# Replacements in a minibinder against virginiamycin B lyase

An exposed β-strand poses two chemical problems at once. Its backbone needs hydrogen-bond partners in the proper register, while the aromatic, aliphatic and charged side chains around it need neighbours of suitable shape and polarity. The target here, virginiamycin B lyase from Peribacillus (possibly a single domain of it), presents such a site to a 68-residue minibinder.

Target sequence: MGIKIDEYELLDIDSGPYGITDGKDGALWFTQHKANQIGRMTVNGEATHFVVPTPNAGVLSIISTTQADVWFTENRANKIGKLTVTGEIIEYTLPSPNSAPFGITEGHDEDIWFTEMNGNRIGLNFTIR

Starting binder sequence: MSEERVIVVVEFDGDRVLFSVPADLSPETREAIFKEVLKKLGKNPKNYRVRYKGVDENGTEWYVAERI

The two are predicted to dock like this:
């Protein structure tokens, strides 16, 4: 009994897909590093793309949260991005320049933890109160 | 309603915890943030004193929490 592998072609040629996650909404979400986009693909093959407002942001890691928001790192732009359920991208600039955010995960209480590879630091994006 | 979120960056230095917080916060808001972040790191804020440490070469301001 072997493992079956199926391949599915993305709409954009050379978009440079990198990070991928299972979304709370039932779709696959992925970063398109070369295209500077966040991609979404449903189980029915429907695809949507969201352009990151900062050009050449260097999108890498991506997660979906319990609130169905999607968060991703903008490694080159030195930001953390949030894509809301309404399709809006909100960007958060890191306090130290050139920190190269890389890894990202959801913690308790909708906290977003991330790594700063060039600073040897851990970042936290969270709601006050 | 839009939620208001902030970024705090943490660096560990032995028993000390260094924080970088957003600029232009009121002293009250900044203190609340320090306590909340210490709690998230599994620490009791009552066991720590937070003081201003200074600004680094990039203009980023830092605070330090030291155990009392």
């Amino acid at each position: 009994m072997g493992i079956k592998i199926d391949e599915y072609e993305l709409l954009d040629i050379d978009s440079g897909p990198y990070g991928i996650t299972d979304g709370k909404d039932g779709a696959l979400w992925f970063t398109q590093h070369k295209a500077n986009q966040i991609g979404r693909m449903t189980v029915n093959g429907e695809a949507t793309h969201f352009v990151v407002p900062t050009p050449n942001a260097g999108v890498l890691s991506i997660i979906s949260t319990t609130q169905a928001d999607v968060w991703f790192t903008e490694n080159r732009a030195n930001k953390i991005g949030k894509l809301t359920v309404t399709g809006e991208i909100i960007e958060y600039t890191l306090p130290s320049p050139n920190s190269a955010p890389f890894g990202i995960t959801e913690g308790h209480d909708e906290d977003i933890w991330f790594t700063e590879m060039n600073g040897n630091r851990i970042g936290l994006n969270f709601t006050i109160r | 309603m839009s939620e208001e979120r902030v970024i705090v960056v943490v660096e560990f230095d032995g028993d000390r915890v260094l924080f970088s917080v957003p600029a232009d916060l009121s002293p009250e808001t900044r203190e609340a943030i320090f306590k909340e972040v210490l709690k998230k790191l599994g620490k009791n804020p009552k066991n720590y004193r937070v003081r201003y440490k200074g600004v680094d070469e990039n203009g980023t301001e830092w605070y330090v929490a030291e155990r009392i």

All structures and binding effects here are computed, not measured.

In the starting model, the binder's first strand and the loop before it run alongside the target, with binder E4, V6, V8 and V10 forming backbone hydrogen bonds to target I128, F126, L124 and I122, respectively. The binder's first helix covers target W113 and F126. Each variant is built on and compared with the reference, meaning the best design so far, initially the starting binder.

## Variant 1: E4H+V6Y+E11L+W62Y

Here is the binder carrying E4H+V6Y+E11L+W62Y, which is predicted to bind far less well than the reference. Binder E4 and V6 originally pair with the backbone of target I128 and F126, whereas H4 and Y6 only graze the surface. Binder positions 11 and 62 both lose their packing against target R121. Tyrosine may fit poorly in the paired strand, but its effect cannot be separated from the others.

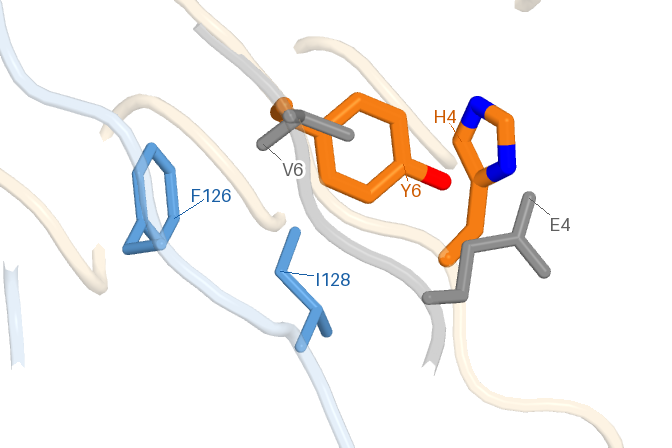
Binder V6Y+E4H beside target F126 and I128, with old side chains in gray, new ones in orange and target residues in blue. Here and below, any dashes link polar atoms that lie close in one sampled model; only those that persist from model to model count as bonds in the text.

## Variant 2: R5N+N58I

Relative to the reference, R5N+N58I makes a far poorer predicted binder. In the binder's first strand, R5 lies against target W71, Y92 and F126 while hydrogen bonding to E110, N125 and T127. The shorter asparagine keeps only the bond to T127. Binder loop position 58 touches target P97 either way, so losing arginine's reach is the likelier cause.

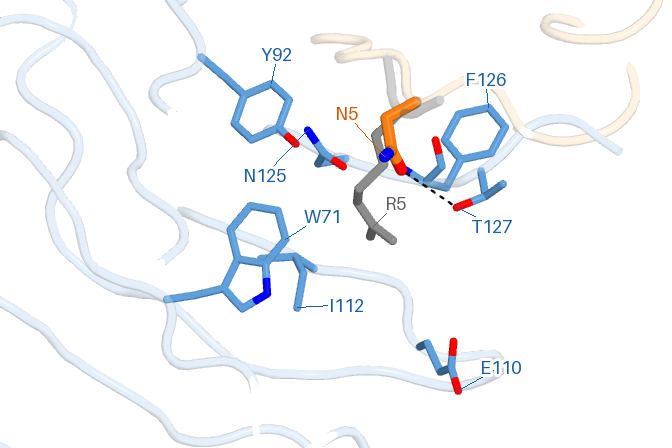
Binder R5N among target W71, Y92, E110, N125, F126 and T127.

## Variant 3: E3A+R5I+V6S+K40I

If the binder acquires E3A+R5I+V6S+K40I, the complex is expected to be far less stable. No reliable binding geometry emerges, so the explanation rests on the old contacts. Isoleucine can reproduce neither the side-chain hydrogen bonds of binder R5 nor the salt bridge from helix residue K40 to target D111. Any benefit from removing binder E3's negative charge near target E110 appears to be outweighed.

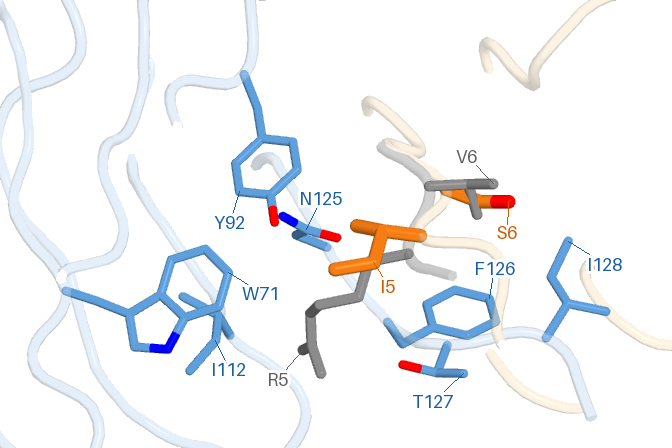
Binder R5I+V6S near target W71, Y92, N125, F126 and I128.

## Variant 4: V9I+V37A

Consider V9I+V37A. It hurts predicted binding severely, leaving the binder's placement uncertain. In the reference, binder strand residue V9 fits among target P95, E116 and R121, and binder helix residue V37 rests on target F126. Isoleucine may crowd the first site, or alanine may leave a gap at the second, even though both remain hydrophobic.

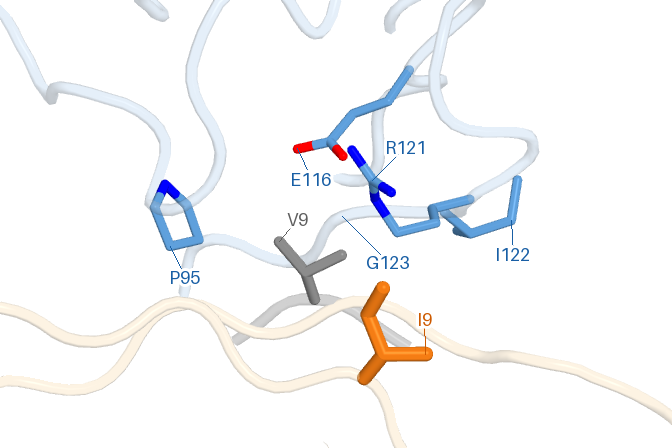
Binder V9I, superimposed on the reference pose, with target P95, E116 and R121.

## Variant 5: R5K+V6K

The binder carrying R5K+V6K falls far short of the reference in predicted binding and has no dependable docked position. Lysine retains the charge of binder R5 but lacks its flat guanidinium group, which donates hydrogen bonds in several directions. At binder position 6, it puts a charge where valine meets the nonpolar target residues F126 and I128. Either change could be costly.

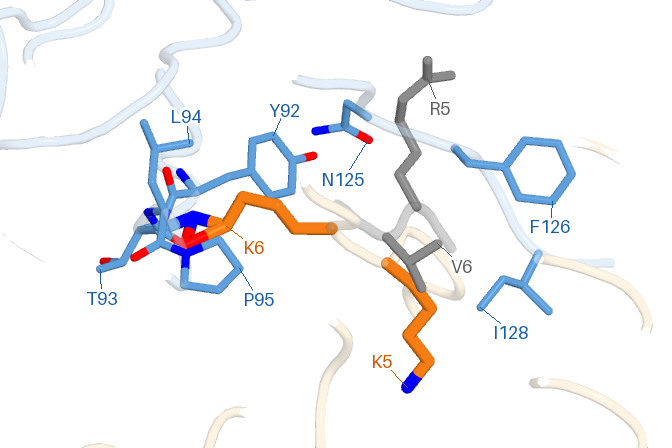
Binder R5K+V6K with target Y92, N125, F126 and I128.

## Variant 6: I7S+V8M+V37L+K40I

Compared with the reference, I7S+V8M+V37L+K40I gives a poorer predicted binder. On the binder strand, S7 hydrogen bonds to target N125 but gives up isoleucine's packing against Y92 and F114, while M8 adds contact with target L124. On the binder helix, L37 makes only glancing contact, and I40 loses both target W113 and the D111 salt bridge. The gains seem too small to repay these losses.

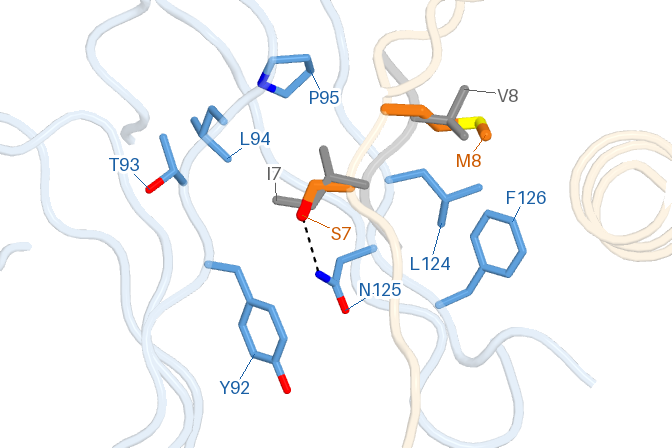
Binder I7S+V8M alongside target Y92, L124, N125 and F126.

## Variant 7: R5L+V10Q

With R5L+V10Q, the complex is expected to be much less stable, and its arrangement is unresolved. Leucine cannot supply the hydrogen bonds that the binder's R5 side chain makes around target N125 and T127. Glutamine brings a polar amide to binder position 10, where the strand pairs with target I122, and may be costly to bury there.

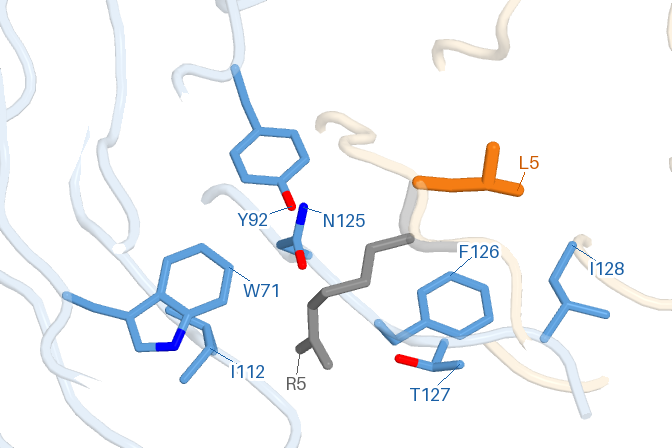
Binder R5L amid target W71, Y92, N125, F126 and T127.

## Variant 8: V6I+V8Q+F12K+K39R

Take V6I+V8Q+F12K+K39R. It sharply weakens computed binding, and the new contacts cannot be assigned with confidence. Binder F12 and K39 have no consistent target partner in the reference, whereas binder V6 and V8 both lie against target F126. Suspicion therefore falls on those valine positions, particularly the polar glutamine beside an aromatic ring, although effects on the binder's own fold remain possible.

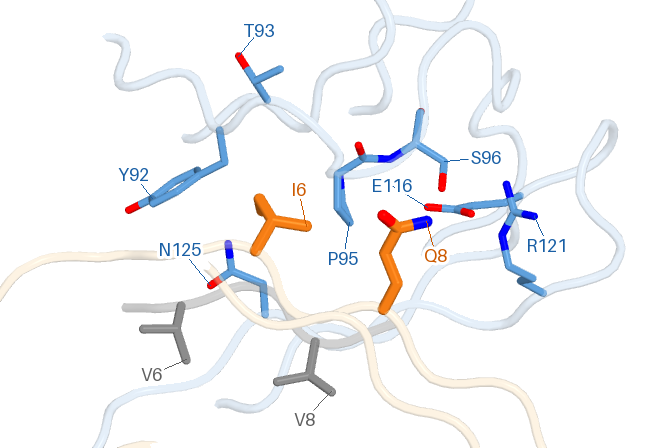
Binder V6I+V8Q, overlaid on the reference pose, with target Y92, P95, E116, R121 and N125.

## Variant 9: R5K+K40S

Here the binder carries R5K+K40S and is predicted to underperform the reference by a wide margin, with no well-defined complex. Serine is uncharged and probably too short to replace binder K40, which lies along target W113, L124 and F126 and pairs with D111. Since the binder strand also loses its R5 guanidinium, helix and strand may both be loosened.

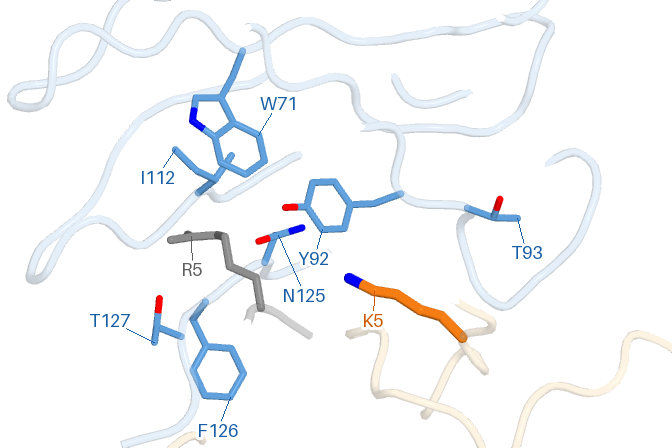
Binder R5K, placed on the reference pose, near target W71, Y92, N125 and T127.

## Variant 10: E11Y+T60E

Relative to the reference, E11Y+T60E makes a weaker predicted binder. Binder Y11 still touches target R121 but no longer offers an opposite charge. In the binder's fourth strand, E60 hydrogen bonds to target S96 while losing threonine's bond to the P95 backbone. Binder K40 also loses contact with target W113. Poorer charge pairing is plausible, but these modest shifts give no clear explanation.

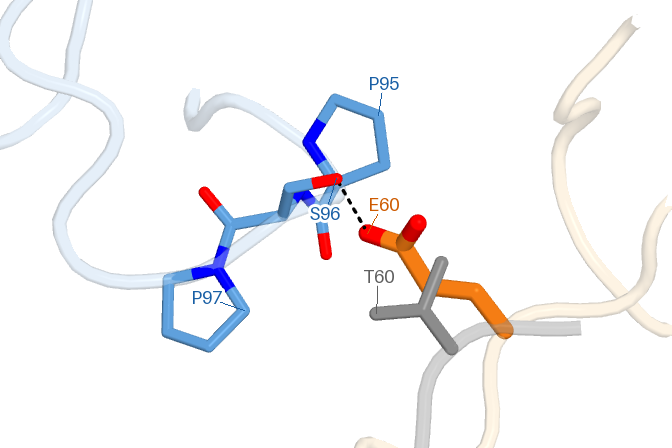
Binder T60E beside target P95, S96 and P97.

## Variant 11: V10M+K40R

If the binder acquires V10M+K40R, the complex is predicted to be more stable. Binder M10 preserves the backbone bond to target I122, and its longer, flexible side chain now packs against I122 and W113. Binder R40 keeps the salt bridge to target D111 and the contacts with W113 and F126. It leaves target L124, which binder V8 picks up.

Elsewhere, binder I33 reaches target I128, while binder L41 loses target W113 and binder T60 loses its bond to target P95. Fuller hydrophobic packing by methionine is a reasonable explanation, though neither replacement is tested alone. Both are carried forward in the new reference.

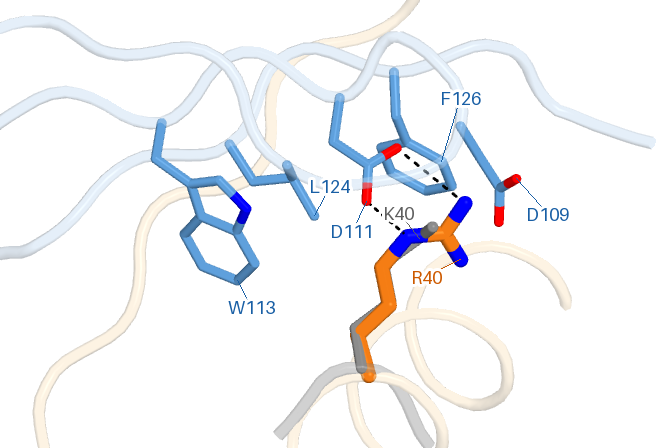
Binder K40R with target D111, W113, L124 and F126.

## Variant 12: E4K+V6P+R40K+W62Y

Consider E4K+V6P+R40K+W62Y. It greatly harms predicted binding and yields no trustworthy pose. Proline lacks a backbone NH and fits poorly within β-strands, so it probably disrupts the pairing of binder position 6 with target F126. R40K restores a lysine that docks in the starting design, making it a less likely cause of so large a loss.

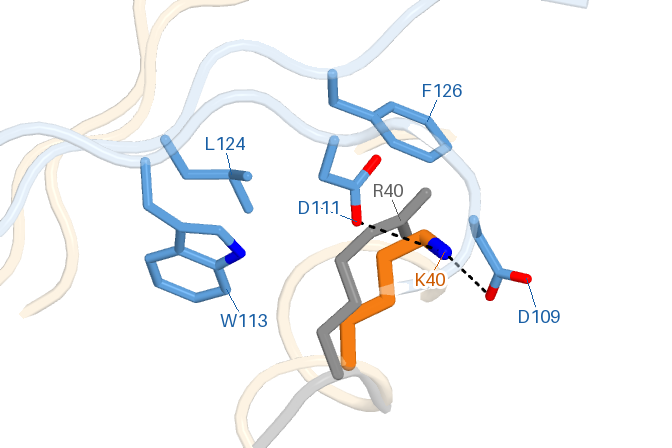
Binder R40K near target D111, W113, L124 and F126.

## Variant 13: R5K+W62F

The binder carrying R5K+W62F trails the reference by far in modelled binding, and where it sits is unclear. Binder W62, in the fourth strand, normally lies against target R121, and phenylalanine offers that arginine a smaller, less electron-rich face. This may compound a weakening of the hydrogen bonds from binder position 5 to target E110, N125 and T127.

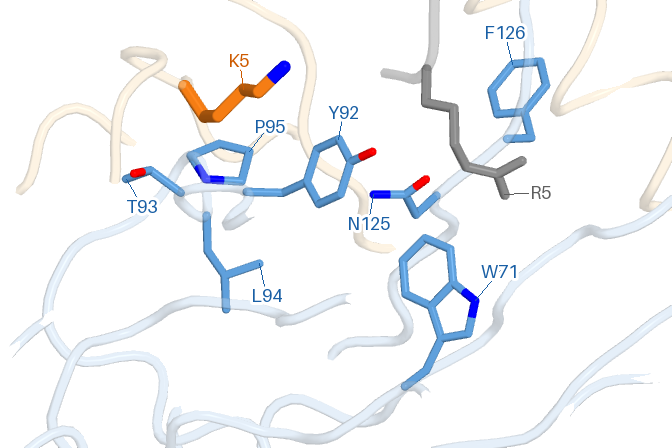
Binder R5K, superimposed on the reference pose, with target W71, Y92, N125 and F126.

## Variant 14: P22M+T60A

Against the reference, P22M+T60A makes a roughly equivalent predicted binder. Binder loop residue P22 only brushes target P95, whereas methionine settles against T93 and P95. Binder A60 still touches target S96 but loses the hydrogen bond to it, and binder M10 gains contact with target G123. These changes may cancel, or each may matter little. Neither replacement is kept.

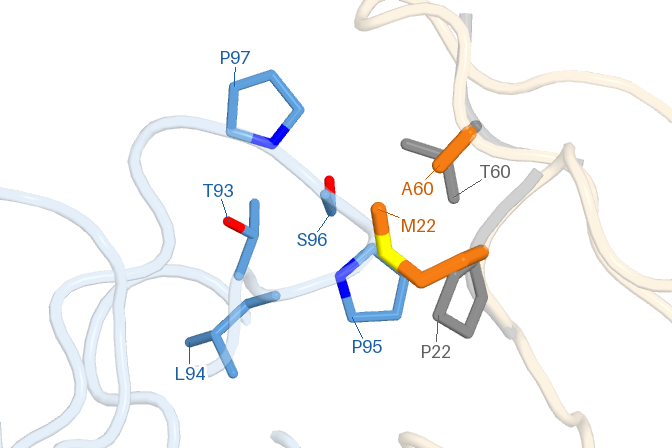
Binder T60A+P22M along target T93, L94, P95, S96 and P97.

## Variant 15: E3R+E4K+I7T+P22V

With E3R+E4K+I7T+P22V, the complex is expected to be more stable. Binder V22 packs against target L94 and P95, which binder I7 covers in the reference. The smaller T7 gives up those residues and target Y92, but retains F114 and adds a hydrogen bond to N125. The binder's loop thus seems to take over some hydrophobic packing from its strand.

Binder K4 keeps its backbone bond to target I128 and now packs there too. Binder R3 still touches target T127, although it brings a positive charge near R129. Binder V9 and L41 gain contact with target F114 and W113, respectively, while binder V8 loses its L124 packing and T60 its S96 hydrogen bond. Credit cannot be assigned to one replacement, and all four enter the new reference.

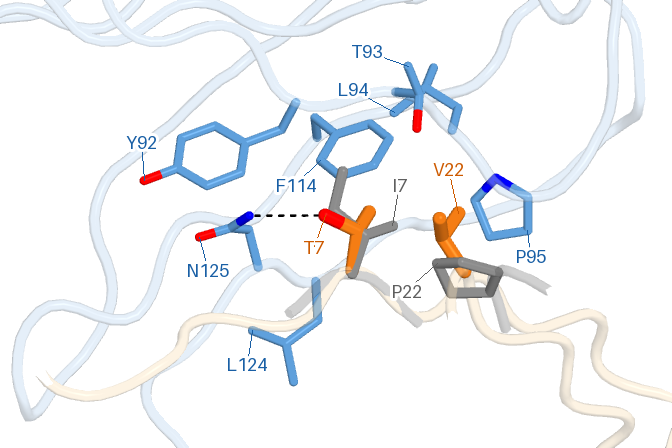
Binder I7T+P22V among target Y92, L94, P95, F114 and N125.

## Variant 16: R5Y+V6I+V9A+M10K

Take R5Y+V6I+V9A+M10K. It damages predicted binding severely, leaving no reliable picture of the complex. All four replacements fall in the binder's pairing strand. Tyrosine removes the guanidinium at position 5, alanine offers less surface to target P95 and F114, and lysine introduces a charge where methionine meets target W113 and I122. Several of these may contribute.

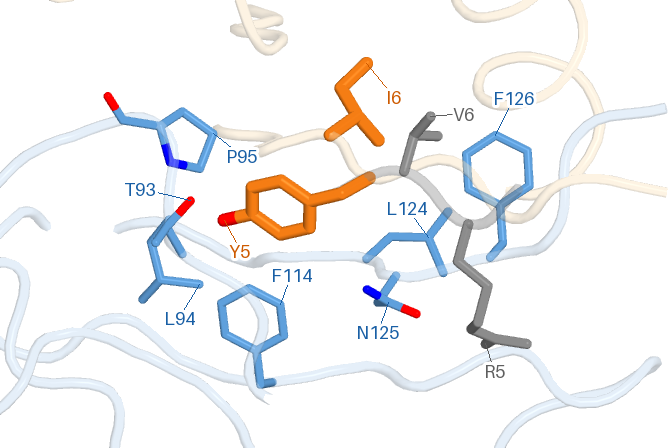
Binder R5Y+V6I, overlaid on the reference pose, with target F114, L124, N125 and F126.

## Variant 17: R5K+T7S

Here is the binder carrying R5K+T7S, which is predicted to underperform the reference. Binder K5 retains arginine's packing and the bond to target T127, but loses the hydrogen bonds to E110 and N125. Binder S7 still bonds to target N125 yet no longer touches F114, and binder L41 leaves target W113. Each replacement seems to do half the job: lysine supplies length without the guanidinium, and serine a hydroxyl without the methyl group.

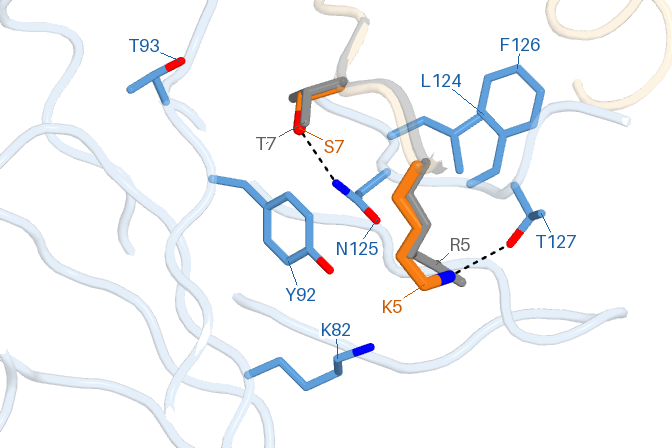
Binder R5K+T7S beside target Y92, N125, F126 and T127.

## Variant 18: R40L+W62I

Relative to the reference, R40L+W62I makes a far poorer predicted binder with no settled orientation. Leucine on the binder helix cannot form the salt bridge to target D111, and isoleucine at binder position 62 removes the aromatic face next to target R121. Hydrophobic bulk alone appears insufficient at one or both sites.

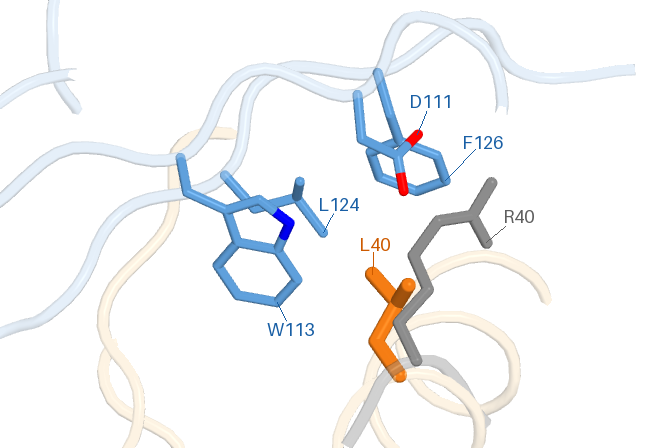
Binder R40L, placed on the reference pose, with target D111, W113, L124 and F126.

## Final design: E3R+E4K+I7T+V10M+P22V+K40R

The best design is variant 15, which includes the replacements from variant 11. It is predicted to bind far better than the starting binder, with a confidently modelled interface.

Final binder sequence: MSRKRVTVVMEFDGDRVLFSVVADLSPETREAIFKEVLKRLGKNPKNYRVRYKGVDENGTEWYVAERI

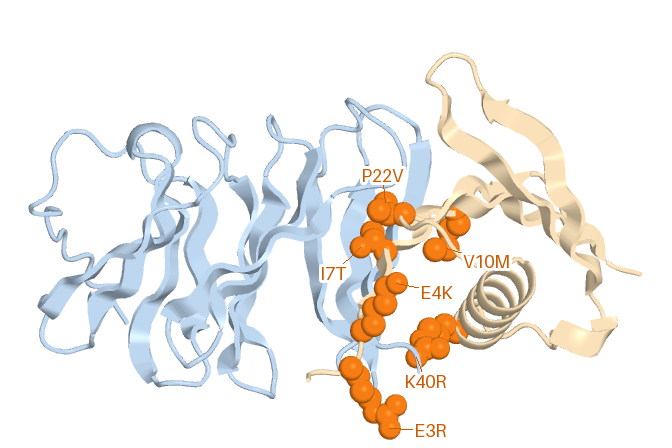
The whole final complex, with the target in pale blue, the binder in pale orange and side chains that differ from the start as orange spheres.

## What this target wants from a binder

The predictions favor a binder strand that pairs with the target edge from I122 to I128 through binder positions 4, 6, 8 and 10. Side-chain preferences are inferences, since every variant combines replacements. The most consistent is arginine at binder position 5, where it joins aromatic packing to hydrogen bonding. Every variant that replaces it, even with lysine, has weaker predicted binding.

Along the same binder strand, the predictions favor valine at 6, 8 and 9, threonine at 7 between target F114 and N125, and methionine at 10 against target W113 and I122. Around the strand, they favor valine at binder position 22 by target L94 and P95, and a long cationic residue at binder position 40 for target D111. Binder I33 and V37 provide nonpolar cover for target F126, while binder E11 and W62 offer target R121 a negative charge and an aromatic face.

The predictions argue against proline in the pairing strand, polar or charged side chains at binder positions 6, 8 and 10, serine at 7, a neutral residue at 40, and smaller substitutes for W62.